# Mutating a nanobody against peptide deformylase

The target is peptide deformylase from Spirochaetales.

Target sequence: MQIVKLGAGSLREKSVPVEAVTDEIRKLAAEMLELMYKADGVGLAAPQVGKNIRMFVADDGSGPGVFINPQITGTSPELADLEEGCLSVPGVYEKVTRPACVRIQAQDENGRRRVVQAEGFLARILQHEYDHLDGVLFIDHIDPEKKARIERRFRKKSEKQAAKGNQAAQKNRNESRSEKGN

Starting nanobody, numbered sequentially rather than by an antibody scheme: EVQLVESGGGLVQPGGSLRLSCAASGFTLERRDYIGWVRRAPGKGEELVARINLYVGTTSYADSVKGRFTISADISKNTAYLQMNSLRVEDTAVYYCAKLRPGFPPGRFTIDYWGQGTLVTVSS

Predicted starting complex, target first:
Amino acid sequence: MQIVKLGAGSLREKSVPVEAVTDEIRKLAAEMLELMYKADGVGLAAPQVGKNIRMFVADDGSGPGVFINPQITGTSPELADLEEGCLSVPGVYEKVTRPACVRIQAQDENGRRRVVQAEGFLARILQHEYDHLDGVLFIDHIDPEKKARIERRFRKKSEKQAAKGNQAAQKNRNESRSEKGN
Amino acid sequence: EVQLVESGGGLVQPGGSLRLSCAASGFTLERRDYIGWVRRAPGKGEELVARINLYVGTTSYADSVKGRFTISADISKNTAYLQMNSLRVEDTAVYYCAKLRPGFPPGRFTIDYWGQGTLVTVSS
Repeated sequence: MQIVKLGAGSLREKSVPVEAVTDEIRKLAAEMLELMYKADGVGLAAPQVGKNIRMFVADDGSGPGVFINPQITGTSPELADLEEGCLSVPGVYEKVTRPACVRIQAQDENGRRRVVQAEGFLARILQHEYDHLDGVLFIDHIDPEKKARIERRFRKKSEKQAAKGNQAAQKNRNESRSEKGN
Repeated sequence: EVQLVESGGGLVQPGGSLRLSCAASGFTLERRDYIGWVRRAPGKGEELVARINLYVGTTSYADSVKGRFTISADISKNTAYLQMNSLRVEDTAVYYCAKLRPGFPPGRFTIDYWGQGTLVTVSS
């Protein structure tokens, strides 16, 4: 399981609801949490691992949370500024304005419904991860010209990696034919 | 009372080694915690020299200490460690154990709580 980067299609697609909280969904959530911790992250959404389902995981330091089919049911009129970054947009940090408080309802990894009234750091995480489920990235909240420069930078990176992958795939096919040797 | 208590500091010659310990009391180190070592030289600011992600065991170091310092933790003993090798005069500082809070941008941390410090003096 790998975290996809800006330019990947899944990051811009609207995610579909999880129909049932199965053992497969629980396993995916656990793998996402492990990947999030490995990357020193505080949140990770399923589109970031190439799965366009409405699920994300988060941990603001108080413990892991799994949010399945989340719905934001309320936001505060008060706004807050916070510098954001994203595991799918490495090396980019931008100040983003969002509601200071959020109410979210979701199922946990056991399918149980819960309501979270969040403020501060947790409220920021939940709104950031929720956006991923609608194909929205934190750079969508910043100056359009700066966003365009960031997107151009990652498009160039993506094109370079695709060329590298094609070279490696050709090498692997050639080696496999050689090993089979008729 | 929540405390981080450092020990193992002292006087050492250049090229020498020390091992610092950080005992947590009043709370238990958990796999989701981040622990770091911050140093403060006289008349200078604070430098985060090492940190460890207790969940996966990954570590990060300041460029000034890479290859010479190693951070580790033993959750069962509620203790973190800093092994300092190949010490230099410029490593002279008070060293603080700190519990870190992850920031929103990945790889950014703030200091949630820190201990009283232990003095390391590197001189001939």

Every structure and effect described here comes from computational prediction, not measurement.

## Threonine 58 to glutamine

This CDR2 mutation leaves predicted binding essentially unchanged. The binder's Thr58 has no consistent partner, while the longer glutamine reaches target Lys38, resting against it and hydrogen bonding to its backbone. The added contact may only offset the cost of ordering a flexible side chain. The parent sequence, meaning the best design so far, keeps threonine.

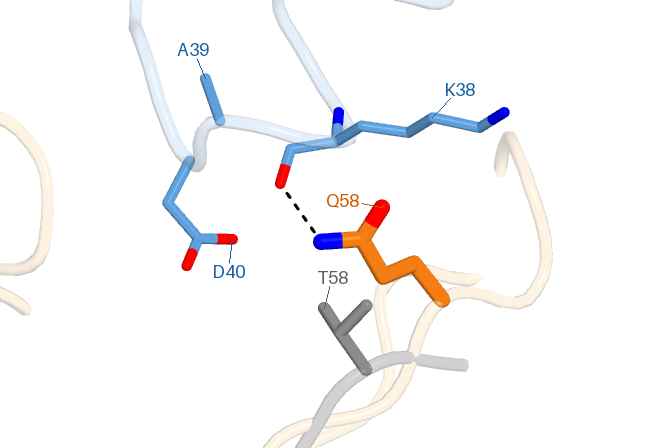
Threonine 58 to glutamine near target Lys38, Ala39 and Asp40, with the old side chain gray, the new one orange and target residues blue. Only one of the repeated predictions is pictured each time, with dashes for its possible hydrogen bonds; only those that persist from model to model count as bonds in the text.

## Arginine 32 to threonine, phenylalanine 104 to lysine

Together these mutations are predicted to impair binding severely. In the parent sequence, Arg32 in CDR1 touches target Gly63, and Phe104 in CDR3 sits among target Leu82, Glu84, Gly85, Phe121, Arg124, Ile125 and His128. A lysine could be costly in that partly hydrophobic site, especially beside an arginine. However, the candidate cannot be placed reliably on the target, and neither mutation can be blamed alone.

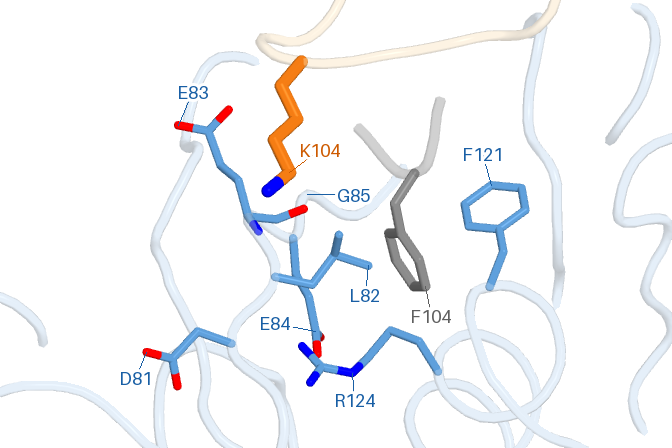
Phenylalanine 104 to lysine, overlaid on the parent's pose, near target Leu82, Glu84, Phe121 and Arg124.

## Valine 56 to aspartate, arginine 108 to phenylalanine

Predicted binding is again sharply impaired. The parent's Val56 in CDR2 lies against target Lys38, while its Arg108 in CDR3 forms a salt bridge with target Glu83 and leans on Tyr93. Phenylalanine cannot make that bridge, and aspartate replaces a nonpolar surface with a charge. Either could matter, but there is no trustworthy model of this complex to inspect.

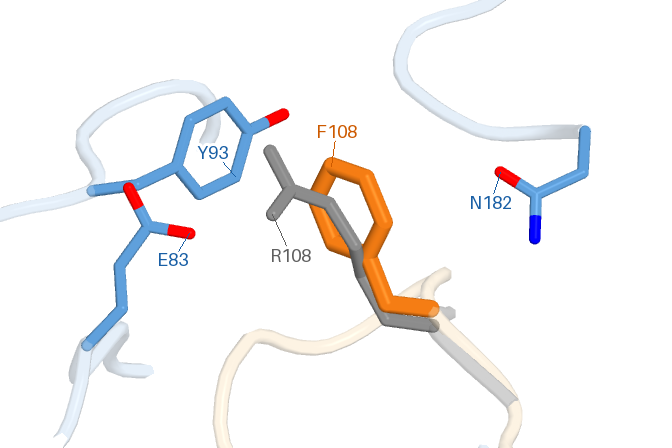
Arginine 108 to phenylalanine, with target Glu83 and Tyr93.

## Arginine 32 to glutamine, arginine 108 to aspartate

This pair is predicted to impair binding. It removes the binder arginines that meet target Gly63, Glu83 and Tyr93, and the new contacts are too uncertain to describe. Charge is a plausible cause, since the nanobody becomes more negative while facing a site rich in acidic residues.

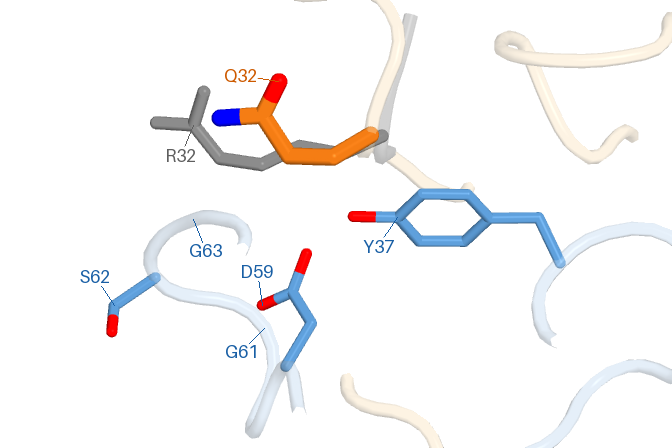
Arginine 32 to glutamine, near target Tyr37, Asp59 and Gly63.

## Arginine 51 to proline, phenylalanine 104 to tyrosine

The prediction is a large impairment of binding, with no dependable placement of the nanobody. Proline cannot reproduce the salt bridge from binder Arg51 to target Asp40, and it may distort the CDR2 backbone. Tyrosine adds a hydroxyl that needs room and a partner near target Phe121 and Ile125. These possible costs cannot be separated here.

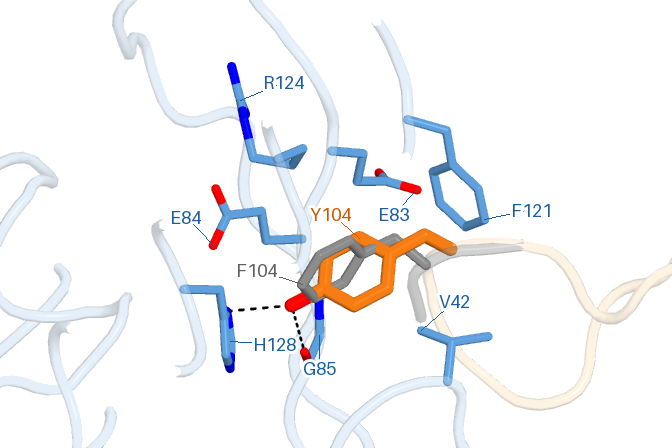
Phenylalanine 104 to tyrosine, among target Val42, Glu84, Phe121, Arg124 and His128.

## Proline 105 to serine, arginine 108 to aspartate

These CDR3 mutations are predicted to impair binding. Binder Pro105 touches target Glu83 and Tyr93, whereas serine retains only Tyr93. Aspartate at 108 gives up the arginine's salt bridge and finds no stable partner. The binder's Pro106 also loses target Gly85, although its Phe104 gains target Val42. This suggests a looser fit around target Glu83.

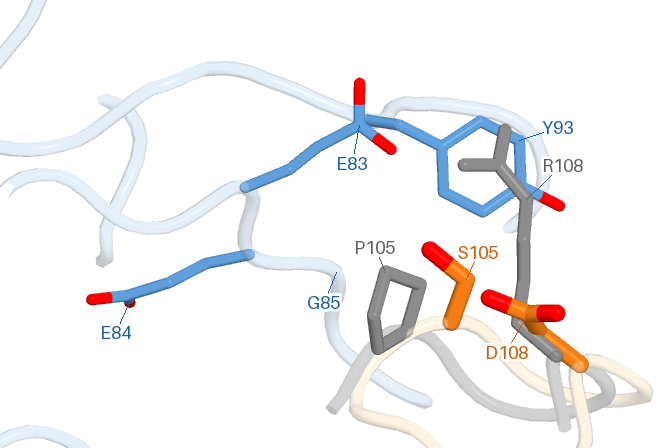
Proline 105 to serine and arginine 108 to aspartate, beside target Glu83, Glu84, Gly85 and Tyr93.

## Arginine 32 to histidine, phenylalanine 104 to leucine

This combination is predicted to improve binding, and the candidate becomes the parent sequence. Binder His32 rests on target Tyr37, where arginine touched Gly63. Leu104 meets target Val42, Glu84 and Arg124, a smaller footprint than phenylalanine's. Nearby, binder Pro105 gains target Glu84, and the backbone of binder Pro106 hydrogen bonds to target Tyr93.

A smaller hydrophobic residue may let the whole loop settle more comfortably, though the histidine could also contribute.

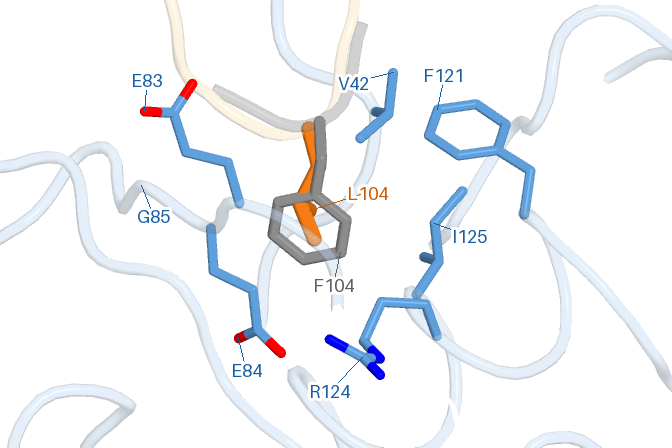
Phenylalanine 104 to leucine, with target Val42, Glu84, Phe121 and Arg124.

## Arginine 101 to tyrosine

On its own, this CDR3 mutation is predicted to impair binding. Both side chains lie against target Phe121, but with tyrosine the backbone hydrogen bond from binder Pro106 to target Tyr93 disappears. The ring may shift the loop, or the positive charge may be useful near target Asp60. An aromatic neighbor does not necessarily call for an aromatic partner.

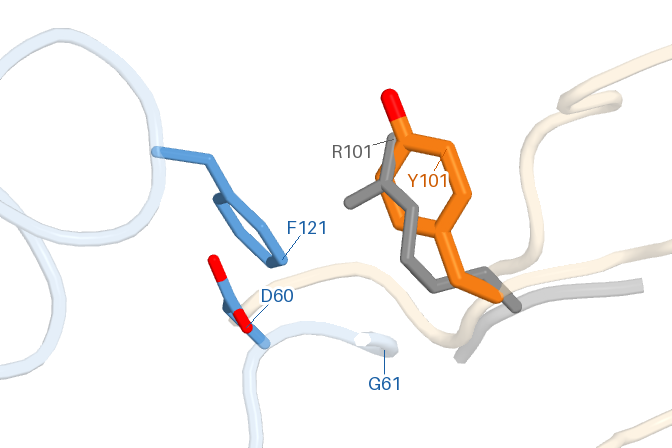
Arginine 101 to tyrosine, near target Asp60, Gly61 and Phe121.

## Glycine 103 to isoleucine, proline 106 to valine

Binding is predicted to be greatly impaired. The parent's Gly103 only grazes target Val42 and Phe121, but its Pro106 fits against target Gly85, Cys86 and Leu87. Valine would release proline's backbone constraint, and isoleucine could crowd the loop. Both explanations are tentative because the candidate's position on the target is unresolved.

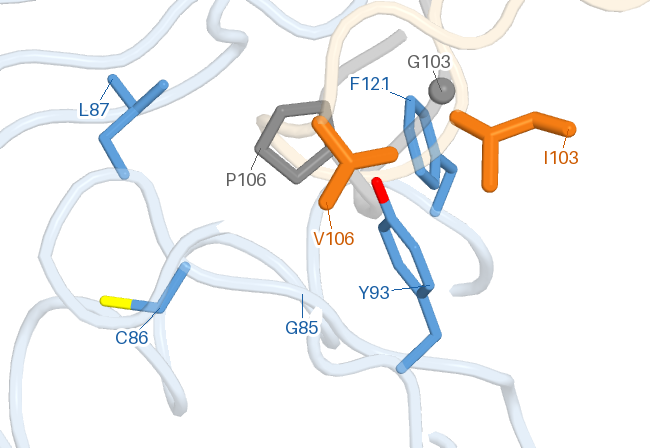
Glycine 103 to isoleucine and proline 106 to valine, with target Gly85, Cys86, Leu87, Tyr93 and Phe121.

## Asparagine 53 to histidine, lysine 99 to asparagine

The two mutations impair predicted binding. In CDR2, Asn53 hydrogen bonds to target Asp40 and the backbone of Tyr37, while histidine merely rests against Tyr37. Binder position 99 loses only a glancing contact with target Gly61.

Elsewhere, binder Tyr34, Tyr55 and Arg101 lose their packing against target Asp40, Tyr37 and Phe121, respectively, although binder Gly107 gains a backbone hydrogen bond with target Asp40. Losing the asparagine's hydrogen bonds seems the likelier cause, but it is not tested alone.

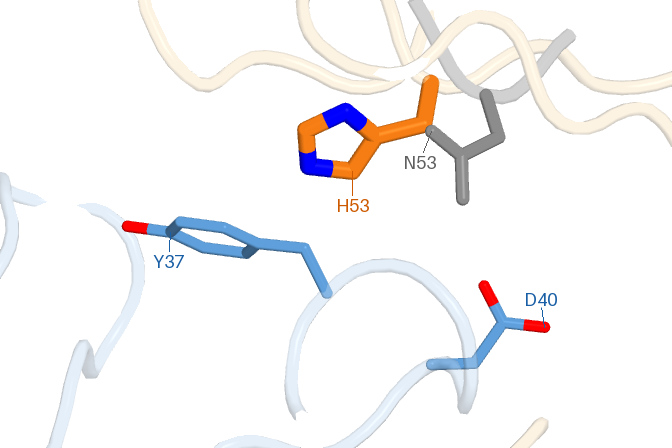
Asparagine 53 to histidine, beside target Tyr37 and Asp40.

## Glycine 103 to valine

This mutation is predicted to improve binding and is carried forward. The contacts do not explain why: valine, like glycine, just brushes target Val42 and Phe121, and binder Pro106 loses its hydrogen bond to target Tyr93. That bond therefore looks dispensable. Valine may help by limiting the flexibility of CDR3.

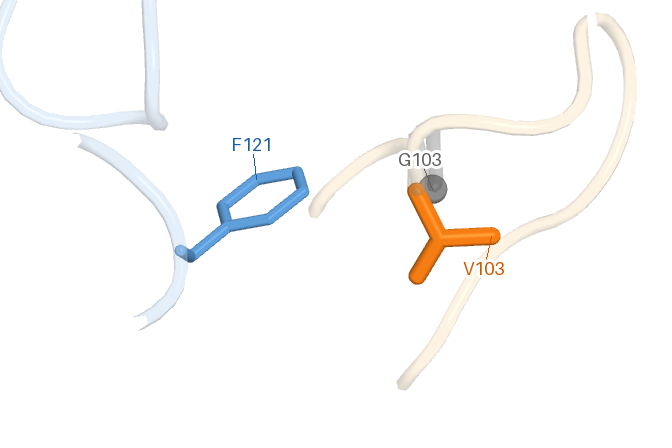
Glycine 103 to valine, near target Phe121.

## Histidine 32 to arginine

Restoring arginine makes no appreciable difference to predicted binding, so the parent sequence keeps histidine. Binder His32 now lies against target Tyr37, Ser62, Gly63 and Pro64. Arginine keeps Gly63 and forms a salt bridge with target Asp59, while binder Val56 and Leu104 lose target Tyr37 and Val42, respectively. The charge pair appears roughly to balance the lost packing.

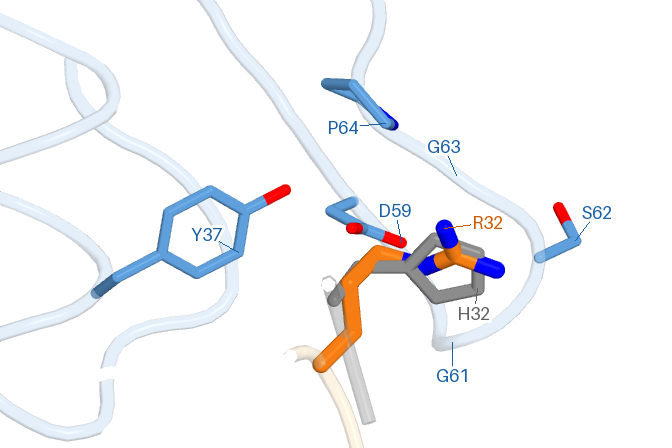
Histidine 32 to arginine, with target Tyr37, Asp59, Ser62, Gly63 and Pro64.

## Histidine 32 to arginine, valine 56 to alanine

Made together, these mutations are predicted to improve binding, and both enter the parent sequence. Binder Arg32 again meets target Asp59 and Gly63, but now also lies against Tyr37. Ala56 keeps valine's contact with target Lys38 without reaching Tyr37. Binder Tyr55 gains target Lys38, while binder Tyr34 loses a hydrogen bond to target Asp40 and Leu104 loses target Val42.

Since arginine alone is neutral, alanine makes the difference in this background. Its smaller side chain may leave room for a better fit around the target helix carrying Tyr37 and Lys38.

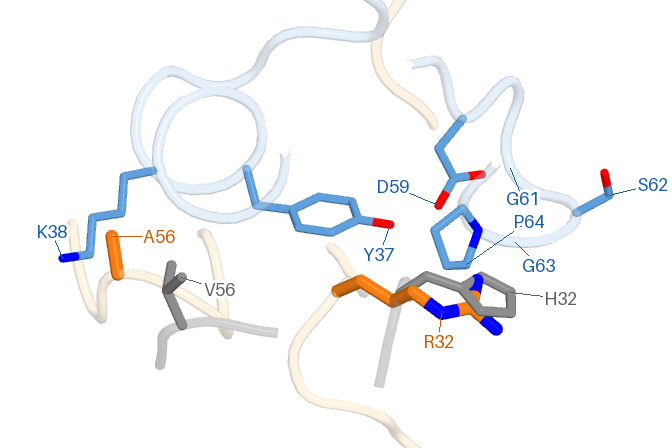
Histidine 32 to arginine and valine 56 to alanine, near target Tyr37, Lys38, Asp59 and Gly63.

## Arginine 32 to phenylalanine, alanine 56 to glycine

This candidate has strongly impaired predicted binding. Binder Phe32 covers target Tyr37, Ser62, Gly63 and Pro64 but cannot pair with Asp59. Binder Gly56 and Tyr55 both lose touch with target Lys38, although binder Tyr34 regains its hydrogen bond to target Asp40.

Histidine is tolerated at 32 with similar packing and no salt bridge, so the missing bridge is unlikely to be the whole explanation. Glycine's flexibility and lack of a side chain may matter too.

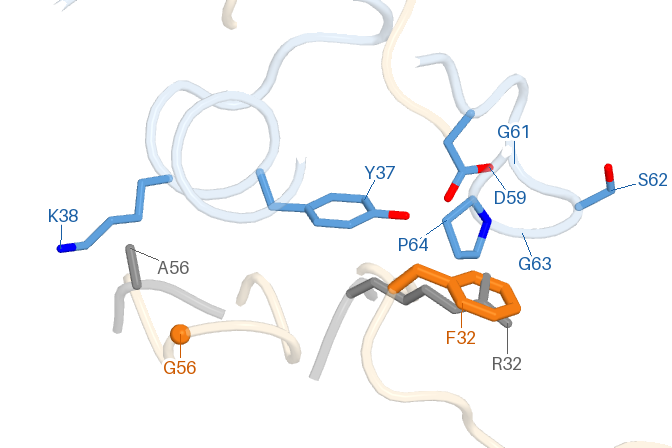
Arginine 32 to phenylalanine and alanine 56 to glycine, with target Tyr37, Lys38, Asp59 and Pro64.

## Arginine 108 to aspartate

The charge reversal alone is predicted to impair binding. Binder Arg108 pairs with target Glu83 and lies along Tyr93, whereas aspartate puts a negative charge close to that glutamate. A new hydrogen bond from binder Tyr34 to the backbone of target Tyr37 does not compensate. This supports the inference that losing Arg108 also hurts the earlier paired candidates.

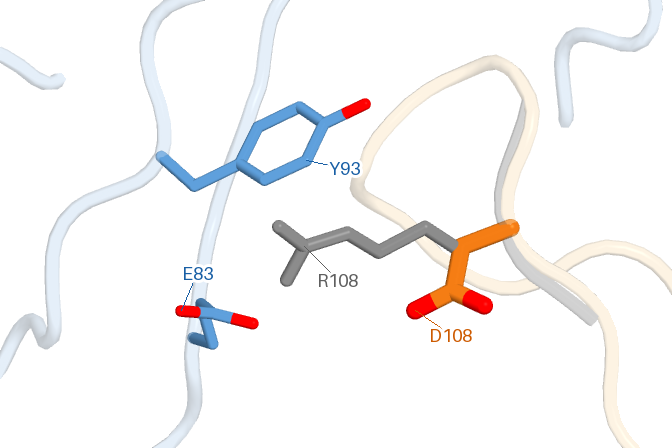
Arginine 108 to aspartate, beside target Glu83 and Tyr93.

## The final sequence and what the target favors

The best design carries valine 56 to alanine, glycine 103 to valine and phenylalanine 104 to leucine, with position 32 back at arginine. It is predicted to bind far better than the start, and its interface is modelled with confidence.

Final sequence: EVQLVESGGGLVQPGGSLRLSCAASGFTLERRDYIGWVRRAPGKGEELVARINLYAGTTSYADSVKGRFTISADISKNTAYLQMNSLRVEDTAVYYCAKLRPVLPPGRFTIDYWGQGTLVTVSS

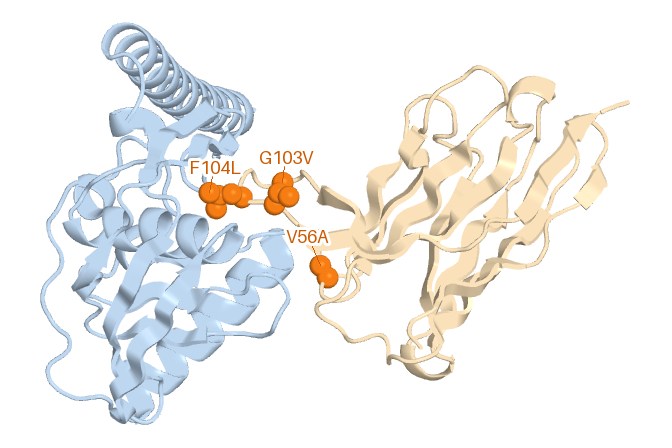
The final complex, with the target pale blue, the binder pale orange and side chains that differ from the start as orange spheres.

In CDR1 and CDR2, the predictions favor polar partners for target Asp40, supplied by binder Arg51 and Asn53, with binder Tyr34 and CDR3's Phe109 packed around it. Binder Tyr55 and a small nonpolar residue at 56 suit the target helix carrying Glu34, Tyr37 and Lys38. Binder position 32 accepts histidine or arginine, and arginine with Ala56 is the best combination tried.

In CDR3, they favor Arg101 against target Phe121, moderately sized aliphatic residues at 103 and 104, and prolines at 105 and 106 along the target stretch from Glu83 to Leu87. Position 108 is best left as a positive partner for target Glu83.

The clearest things to avoid are aspartate at binder position 108 and tyrosine at 101, each predicted to impair binding by itself. Paired mutations also argue, less directly, against lysine or tyrosine at 104, glycine or aspartate at 56, and replacing the binder's Arg51, Asn53, Pro105 or Pro106.